Interviewer: The target is a bacterial Cupin 2 conserved barrel domain-containing protein: MNKVFCLFIIFFSISCAKIEKDYILPEEVSPDVYKVLLENEDVKVLEVTFAPGQSDNMHDHGVMTFYAVKGGKLQATLTDGTVRENKAPDGFVGHRNTRTTHQMKNMSNDTVKVIIVEHKNIKPIKN

The starting binder is a nanobody: QVQLVESGGGLVQPGGSLRLSCVDSRSIISSYRNNWYRQAPGKERELVAALYSEGRTFYADSVKGRFTISRDNAKNTVYLQMRDLKPEDTAVYYCNLRDIRTGTYLPWGQGTQVTVSS

In silico complex, binder last:
């Protein structure tokens, strides 16, 4: 796929506007859950802590790798209202190469703690 | 040196309206995420509203339906339209811009005082 195919006949709509999507950052909208441990031009490292029953606000992630320091049962709500539930044991490692948009809730009776590394220089693949 | 200037605060009765403005003379607002914050005496600064490049918004639960964030690129200005103001909205209001690429914020301005009293 070409990065840009632009026609300047009547008006120019730079399709480049779809190259970099703005994100609703979890640490901005849910600072009680997400703490930035490290951020530079390459990575953002988040410490994620959900108290029992705690929810965050709808937010976005880029390409990420994550590690469950303290696992549990998490519920994800997507923008279309779809609800999914996942269990992760302590030490679970995952990777997502697509853009993630969701709201999360800790369905466990214990704290859930996750380390997320967002890879700023890797473009999410299309879903 | 970037300097954000907030204005439009004042004293208003409950139920009143104010429109806050945030201006940056260097014309960089269109390249950044636009955020409004407030800080009441003795409390931490809290995010009130955010405007994202794809037109999505975030509002704190305490202001949803009453506040609207917007941007006028021609004037290099970000607005916070506040309606149905309540005493609990009394605070110093700050704007800031966040560089999406680096995650850094601009230096904080002096803010603009909003006082809602009966």
């Amino acid at each position: 796929m070409n990065k840009v195919f632009c026609l300047f006949i009547i008006f120019f709509s730079i399709s480049c506007a779809k190259i970099e999507k703005d994100y609703i950052l979890p640490e901005e909208v849910s600072p009680d859950v997400y703490k930035v441990l490290l951020e530079n031009e390459d990575v953002k490292v988040l410490e994620v802590t959900f108290a029992p029953g705690q929810s965050d606000n709808m937010h976005d992630h880029g390409v990420m790798t994550f590690y469950a320091v303290k696992g549990g049962k998490l519920q994800a709500t997507l923008t279309d209202g779809t609800v999914r539930e996942n269990k992760a044991p302590d030490g679970f490692v995952g990777h997502r190469n697509t853009r993630t948009t969701h709201q999360m809730k800790n369905m466990s009776n214990d704290t859930v703690k996750v380390i997320i590394v967002e890879h700023k220089n890797i473009k999410p693949i299309k879903n | 040196q970037v300097q954000l200037v907030e204005s439009g605060g004042g004293l208003v009765q409950p139920g009143g309206s104010l429109r806050l403005s945030c201006v940056d003379s260097r014309s960089i607002i269109s390249s950044y995420r636009n955020n409004w914050y407030r800080q009441a005496p003795g409390k931490e600064r809290e995010l009130v509203a955010a405007l994202y490049s794809e037109g999505r918004t975030f509002y704190a639960d305490s202001v949803k339906g009453r506040f609207t964030i917007s941007r006028d690129n021609a004037k290099n200005t970000v607005y916070l339209q506040m309606r149905d103001l309540k005493p609990e909205d009394t605070a110093v209001y700050y704007c800031n811009l966040r560089d999406i690429r680096t995650g850094t914020y601009l230096p904080w301005g002096q803010g603009t005082q909003v006082t809602v009293s009966s």

How does it sit on the target?

Designer: Mostly against an acidic loop and helix. Binder R33 forms salt bridges with target D22 and E28, R98 with E27, E28 and E39, and R101 with E41. In CDR2, Y52 rests on target Y23 and I24, and F58 on V29 and N57. Numbering is sequential along each chain, not an antibody scheme. The structures and binding changes are all predictions, not measurements.

Interviewer: What happens with binder substitutions Y52->H, R56->Y, R98->D and R101->W?

Designer: Predicted binding is far weaker, and no reliable pose emerges. The replaced arginines all formed salt bridges, and D98 would bring negative charge toward target glutamates. That plausibly hurts, though no single substitution can be blamed. The starting design remains the parent sequence.

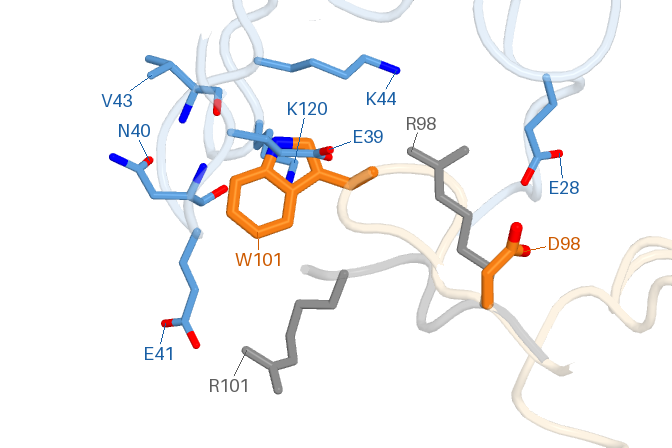
R101->W and R98->D overlaid on the earlier pose near target E28, E39 and E41, with old side chains gray, new ones orange and target residues blue. Dashes in these pictures mark polar contacts in a single prediction; the text counts only contacts that most of the models share.

Interviewer: And S53->T, in CDR2?

Designer: It comes out ahead in the prediction and is kept. Serine only grazed target D22, whereas threonine packs against it and hydrogen-bonds through both backbone and side chain. Its extra methyl may help orient the hydroxyl. Binder R56 also gains a hydrogen bond to the D22 backbone, while R33 loses one to target Y23.

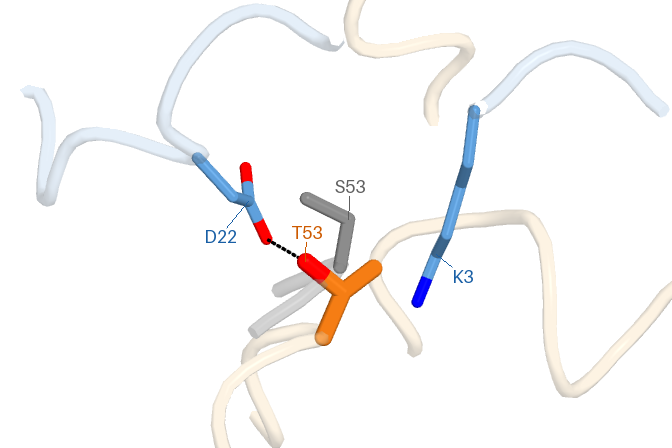
S53->T with target K3 and D22.

Interviewer: What about N34->S?

Designer: Predicted binding is essentially unchanged, so N34 stays. Neither side chain at this CDR1 position makes lasting contact with the target, which fits the result.

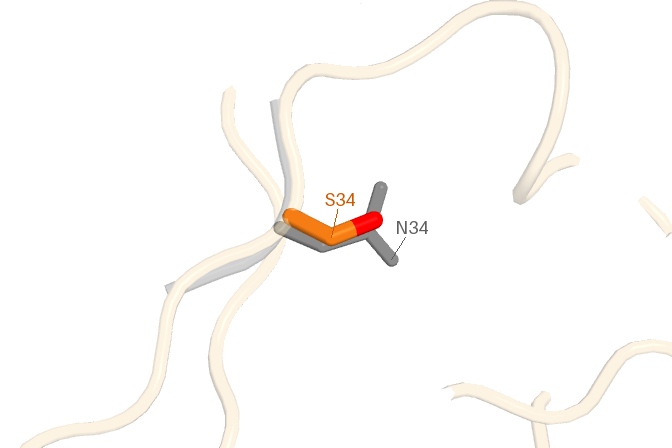
N34->S, with no target residue near enough to draw.

Interviewer: How does E54->Y fare?

Designer: It underperforms badly in silico and is dropped. In CDR2, E54 sat near the like-charged target D22, so removing its charge might seem helpful. But tyrosine finds no stable contact, the binder shifts, and its I100 loses its packing on D22. The ring may be too bulky here.

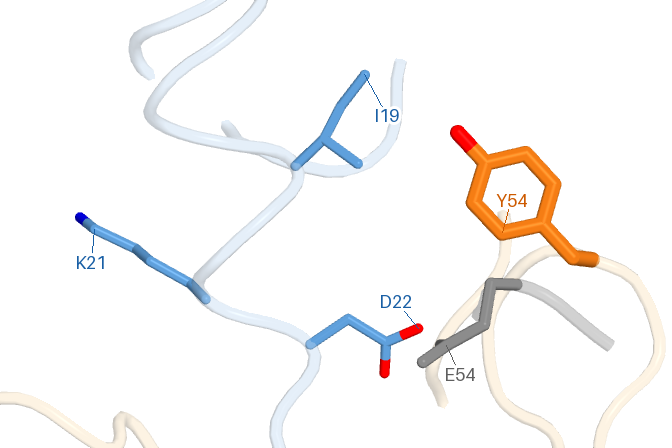
E54->Y beside target I19, K21 and D22.

Interviewer: What does I100->P do in CDR3?

Designer: It is predicted to impair binding severely, so I100 stays. Isoleucine lay against target D22, while proline only brushes D22 and Y23. The pose moves, and despite new hydrogen bonds elsewhere, binder R33 and R56 lose contacts with D22, and Y52 with Y23. Proline's constrained backbone may reshape the loop.

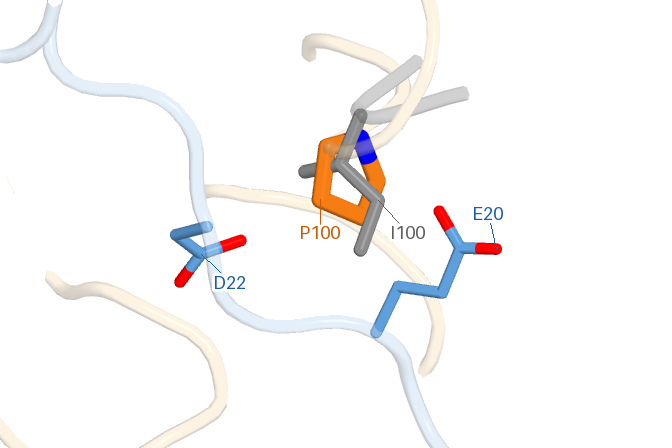
I100->P near target E20 and D22, with the old binder overlaid on the new pose.

Interviewer: And the step E54->D?

Designer: Predicted binding is stronger, and D54 joins the parent sequence. Glutamate held its charge close to target D22; aspartate, one carbon shorter, hardly reaches it. That probably eases repulsion without adding bulk. Tyrosine's result suggests that simply removing the charge is not enough.

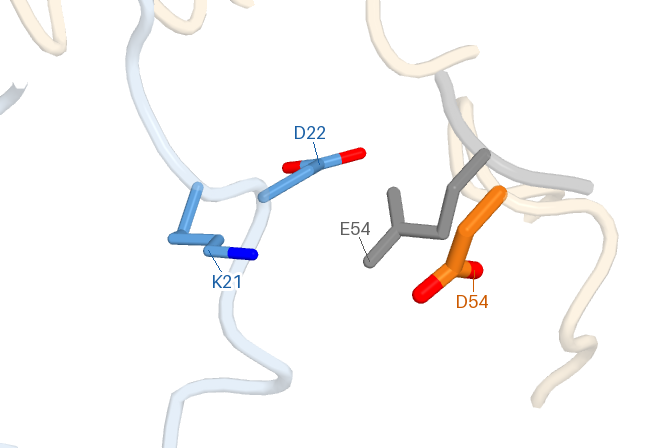
E54->D with target K21 and D22.

Interviewer: What comes of R33->F, T53->L, F58->Y and I100->T together?

Designer: They come out far behind in the prediction and are discarded. F33 loses arginine's salt bridge to target E28, and L53 loses threonine's side-chain hydrogen bond to D22. In the shifted pose, Y58 hydrogen-bonds to the backbone of target V29, T100 trades D22 for E20, L25 and K120, and binder R98 gains salt bridges. The new contacts apparently do not compensate, though the individual effects cannot be separated.

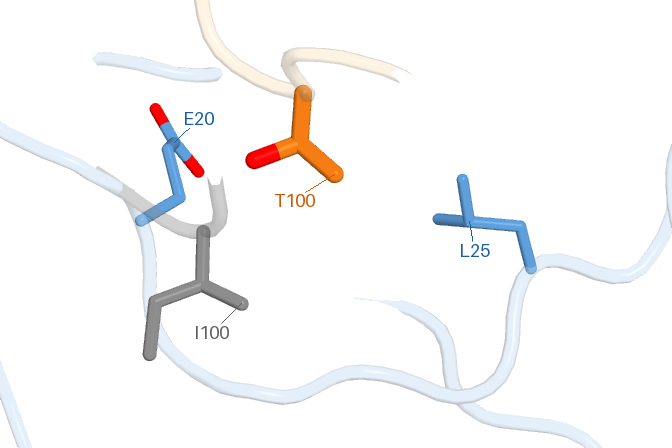
I100->T near target E20 and L25, with the old binder placed on the new pose.

Interviewer: How about R33->S, T57->I, T104->K and L106->S?

Designer: This set outperforms the parent sequence in silico, and all four carry forward. In CDR1, S33 gives up the salt bridge to target E28 and only skims D22, while binder R98 gains packing on target L25. The other three positions have no persistent target contact before or after. A smaller residue 33 might leave R98 more room, but the contacts do not clearly explain the gain, and no substitution earns the credit alone.

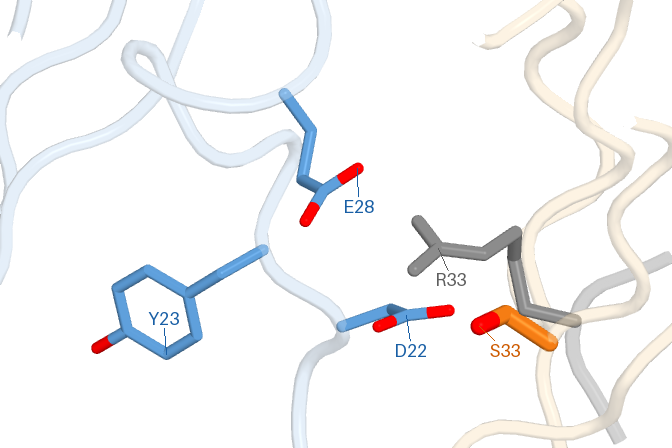
R33->S with target D22, Y23 and E28.

Interviewer: What does Y52->L do?

Designer: Predicted binding is much weaker, so Y52 stays. Tyrosine lay across target D22, Y23 and I24, and with leucine there is no dependable pose. Leucine is hydrophobic but lacks the broad ring and hydroxyl that may suit this loop.

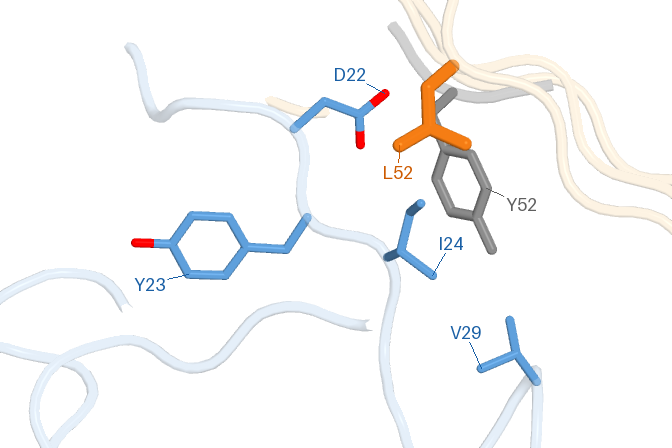
Y52->L beside target D22, Y23, I24 and V29.

Interviewer: And S33->R, Y52->R, F58->I and Y105->I?

Designer: The combination falls far behind in the prediction and is not kept. Its placement is uncertain. Three aromatic contacts are replaced, including that of CDR3's Y105, which packed against and hydrogen-bonded to target E28. Isoleucine's side chain cannot make that bond, but its share of the loss is unknown.

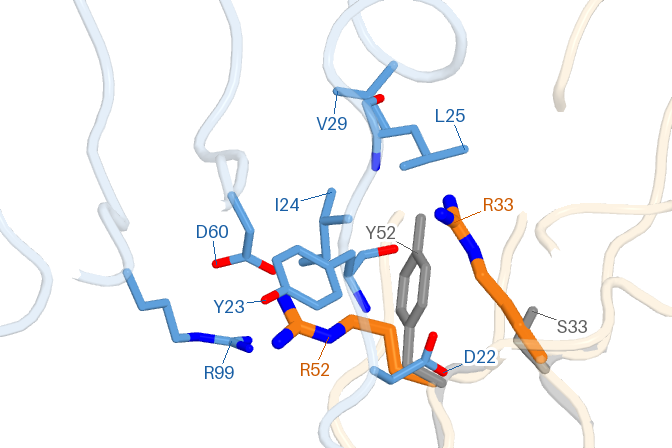
Y52->R and S33->R overlaid on the earlier pose near target D22, Y23, I24 and L25.

Interviewer: What about Y52->R, T53->P, R56->I and F58->L, all in CDR2?

Designer: They are predicted to impair binding greatly, with no trustworthy pose, and the parent sequence stands. Proline lacks the hydroxyl and backbone NH that T53 can offer target D22. Isoleucine cannot replace R56's salt bridge to target D60, and both aromatic rings go too. Any of these could contribute.

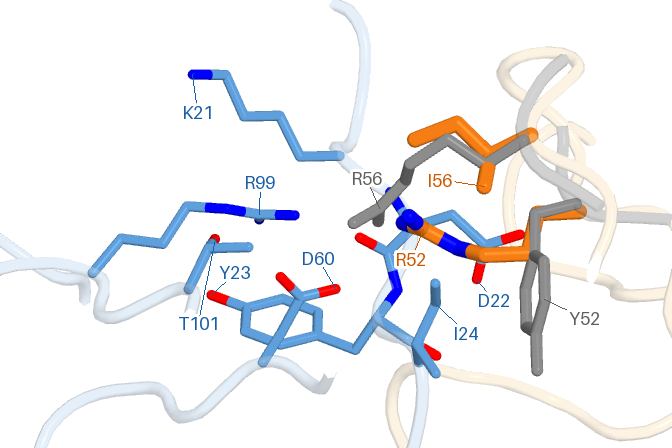
R56->I and Y52->R placed on the earlier pose near target D22, I24, D60 and R99.

Interviewer: How do S33->Y, T53->N, R56->V and R98->W fare?

Designer: They underperform heavily in silico and are set aside. No convincing pose emerges. In the parent sequence, R56 pairs with target D60, and R98 now pairs with D22, which T53 also holds. Losing two positive charges against this acidic surface is a plausible cause, though the other substitutions may matter too.

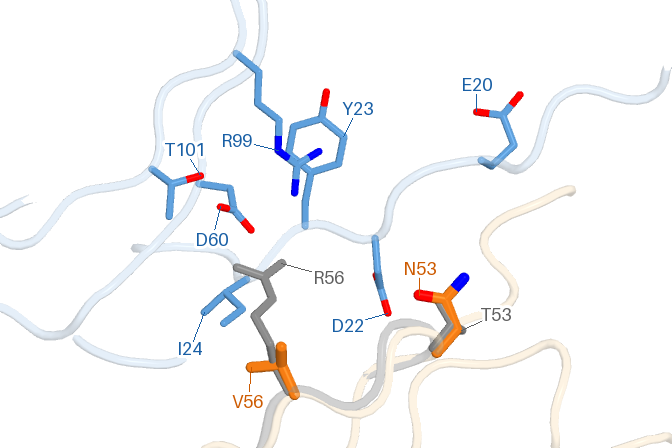
R56->V and T53->N overlaid on the earlier pose near target D22, I24 and D60.

Interviewer: And F58->L by itself?

Designer: It comes out far behind in the prediction, so F58 stays. Phenylalanine rested on target V29 and N57, and the leucine variant cannot be placed reliably. Since this step isolates the substitution, it suggests that the ring's reach or flat shape matters beyond hydrophobicity.

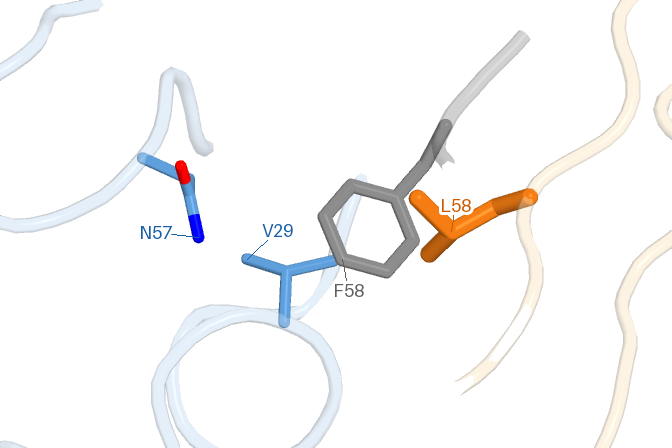
F58->L with target V29 and N57.

Interviewer: What does R101->K do?

Designer: It comes out about level in the prediction, and R101 is retained. This CDR3 arginine now leans on target E20, and lysine does the same. Either long, positive side chain seems to serve.

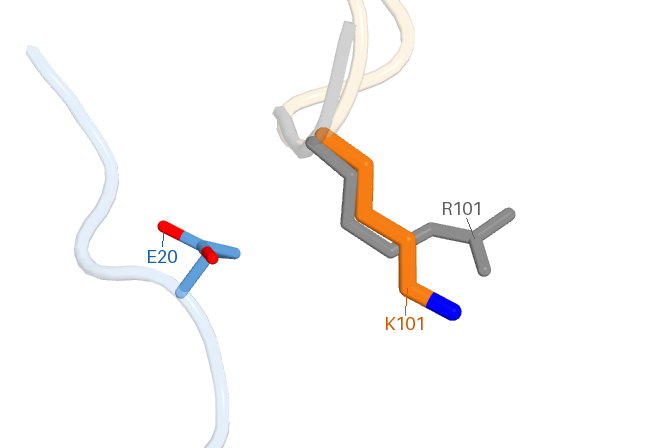
R101->K beside target E20.

Interviewer: And Y52->I?

Designer: Predicted binding is far weaker, and the substitution is dropped. Tyrosine covered target D22, Y23 and I24, whereas isoleucine yields no settled pose. As with leucine, a smaller aliphatic side chain seems unable to stand in for it.

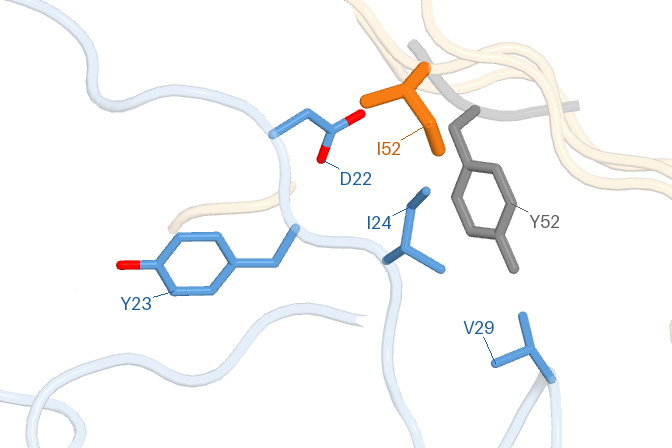
Y52->I with target D22, Y23, I24 and V29.

Interviewer: Which design is best overall?

Designer: The one carrying R33->S, S53->T, E54->D, T57->I, T104->K and L106->S. Its predicted binding is far stronger than the starting design's, and its interface is confidently modelled: QVQLVESGGGLVQPGGSLRLSCVDSRSIISSYSNNWYRQAPGKERELVAALYTDGRIFYADSVKGRFTISRDNAKNTVYLQMRDLKPEDTAVYYCNLRDIRTGKYSPWGQGTQVTVSS

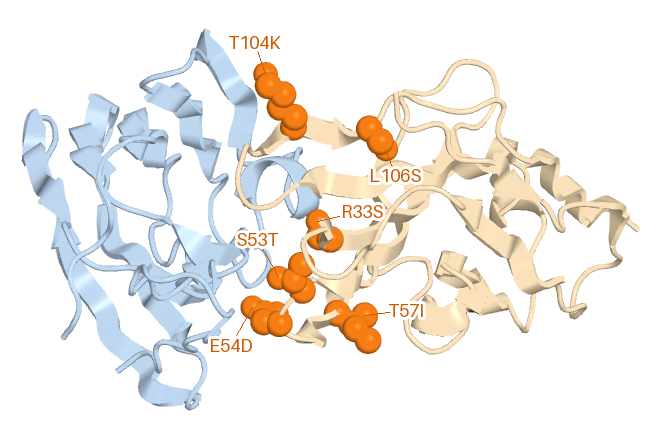
The final complex, with the target pale blue, the binder pale orange and side chains that differ from the start as orange spheres.

Interviewer: What does this target want from a binder?

Designer: The predictions favor aromatic packing alongside polar contacts centred on target D22. Binder Y52 covers the target loop from D22 to I24, and F58 covers V29 and N57. Threonine at binder position 53 hydrogen-bonds to D22, I100 packs against it, and a short aspartate suits position 54.

Binder R56 and R98 supply salt bridges to target D60 and D22, and Y105 hydrogen-bonds to E28, though these three change only in combinations, so their importance is less certain. The same caution applies to the small serine at 33. Position 101 accepts arginine or lysine.

The predictions disfavor swapping the rings at 52 or 58 for aliphatic side chains, a bulky tyrosine at 54, and proline at 100.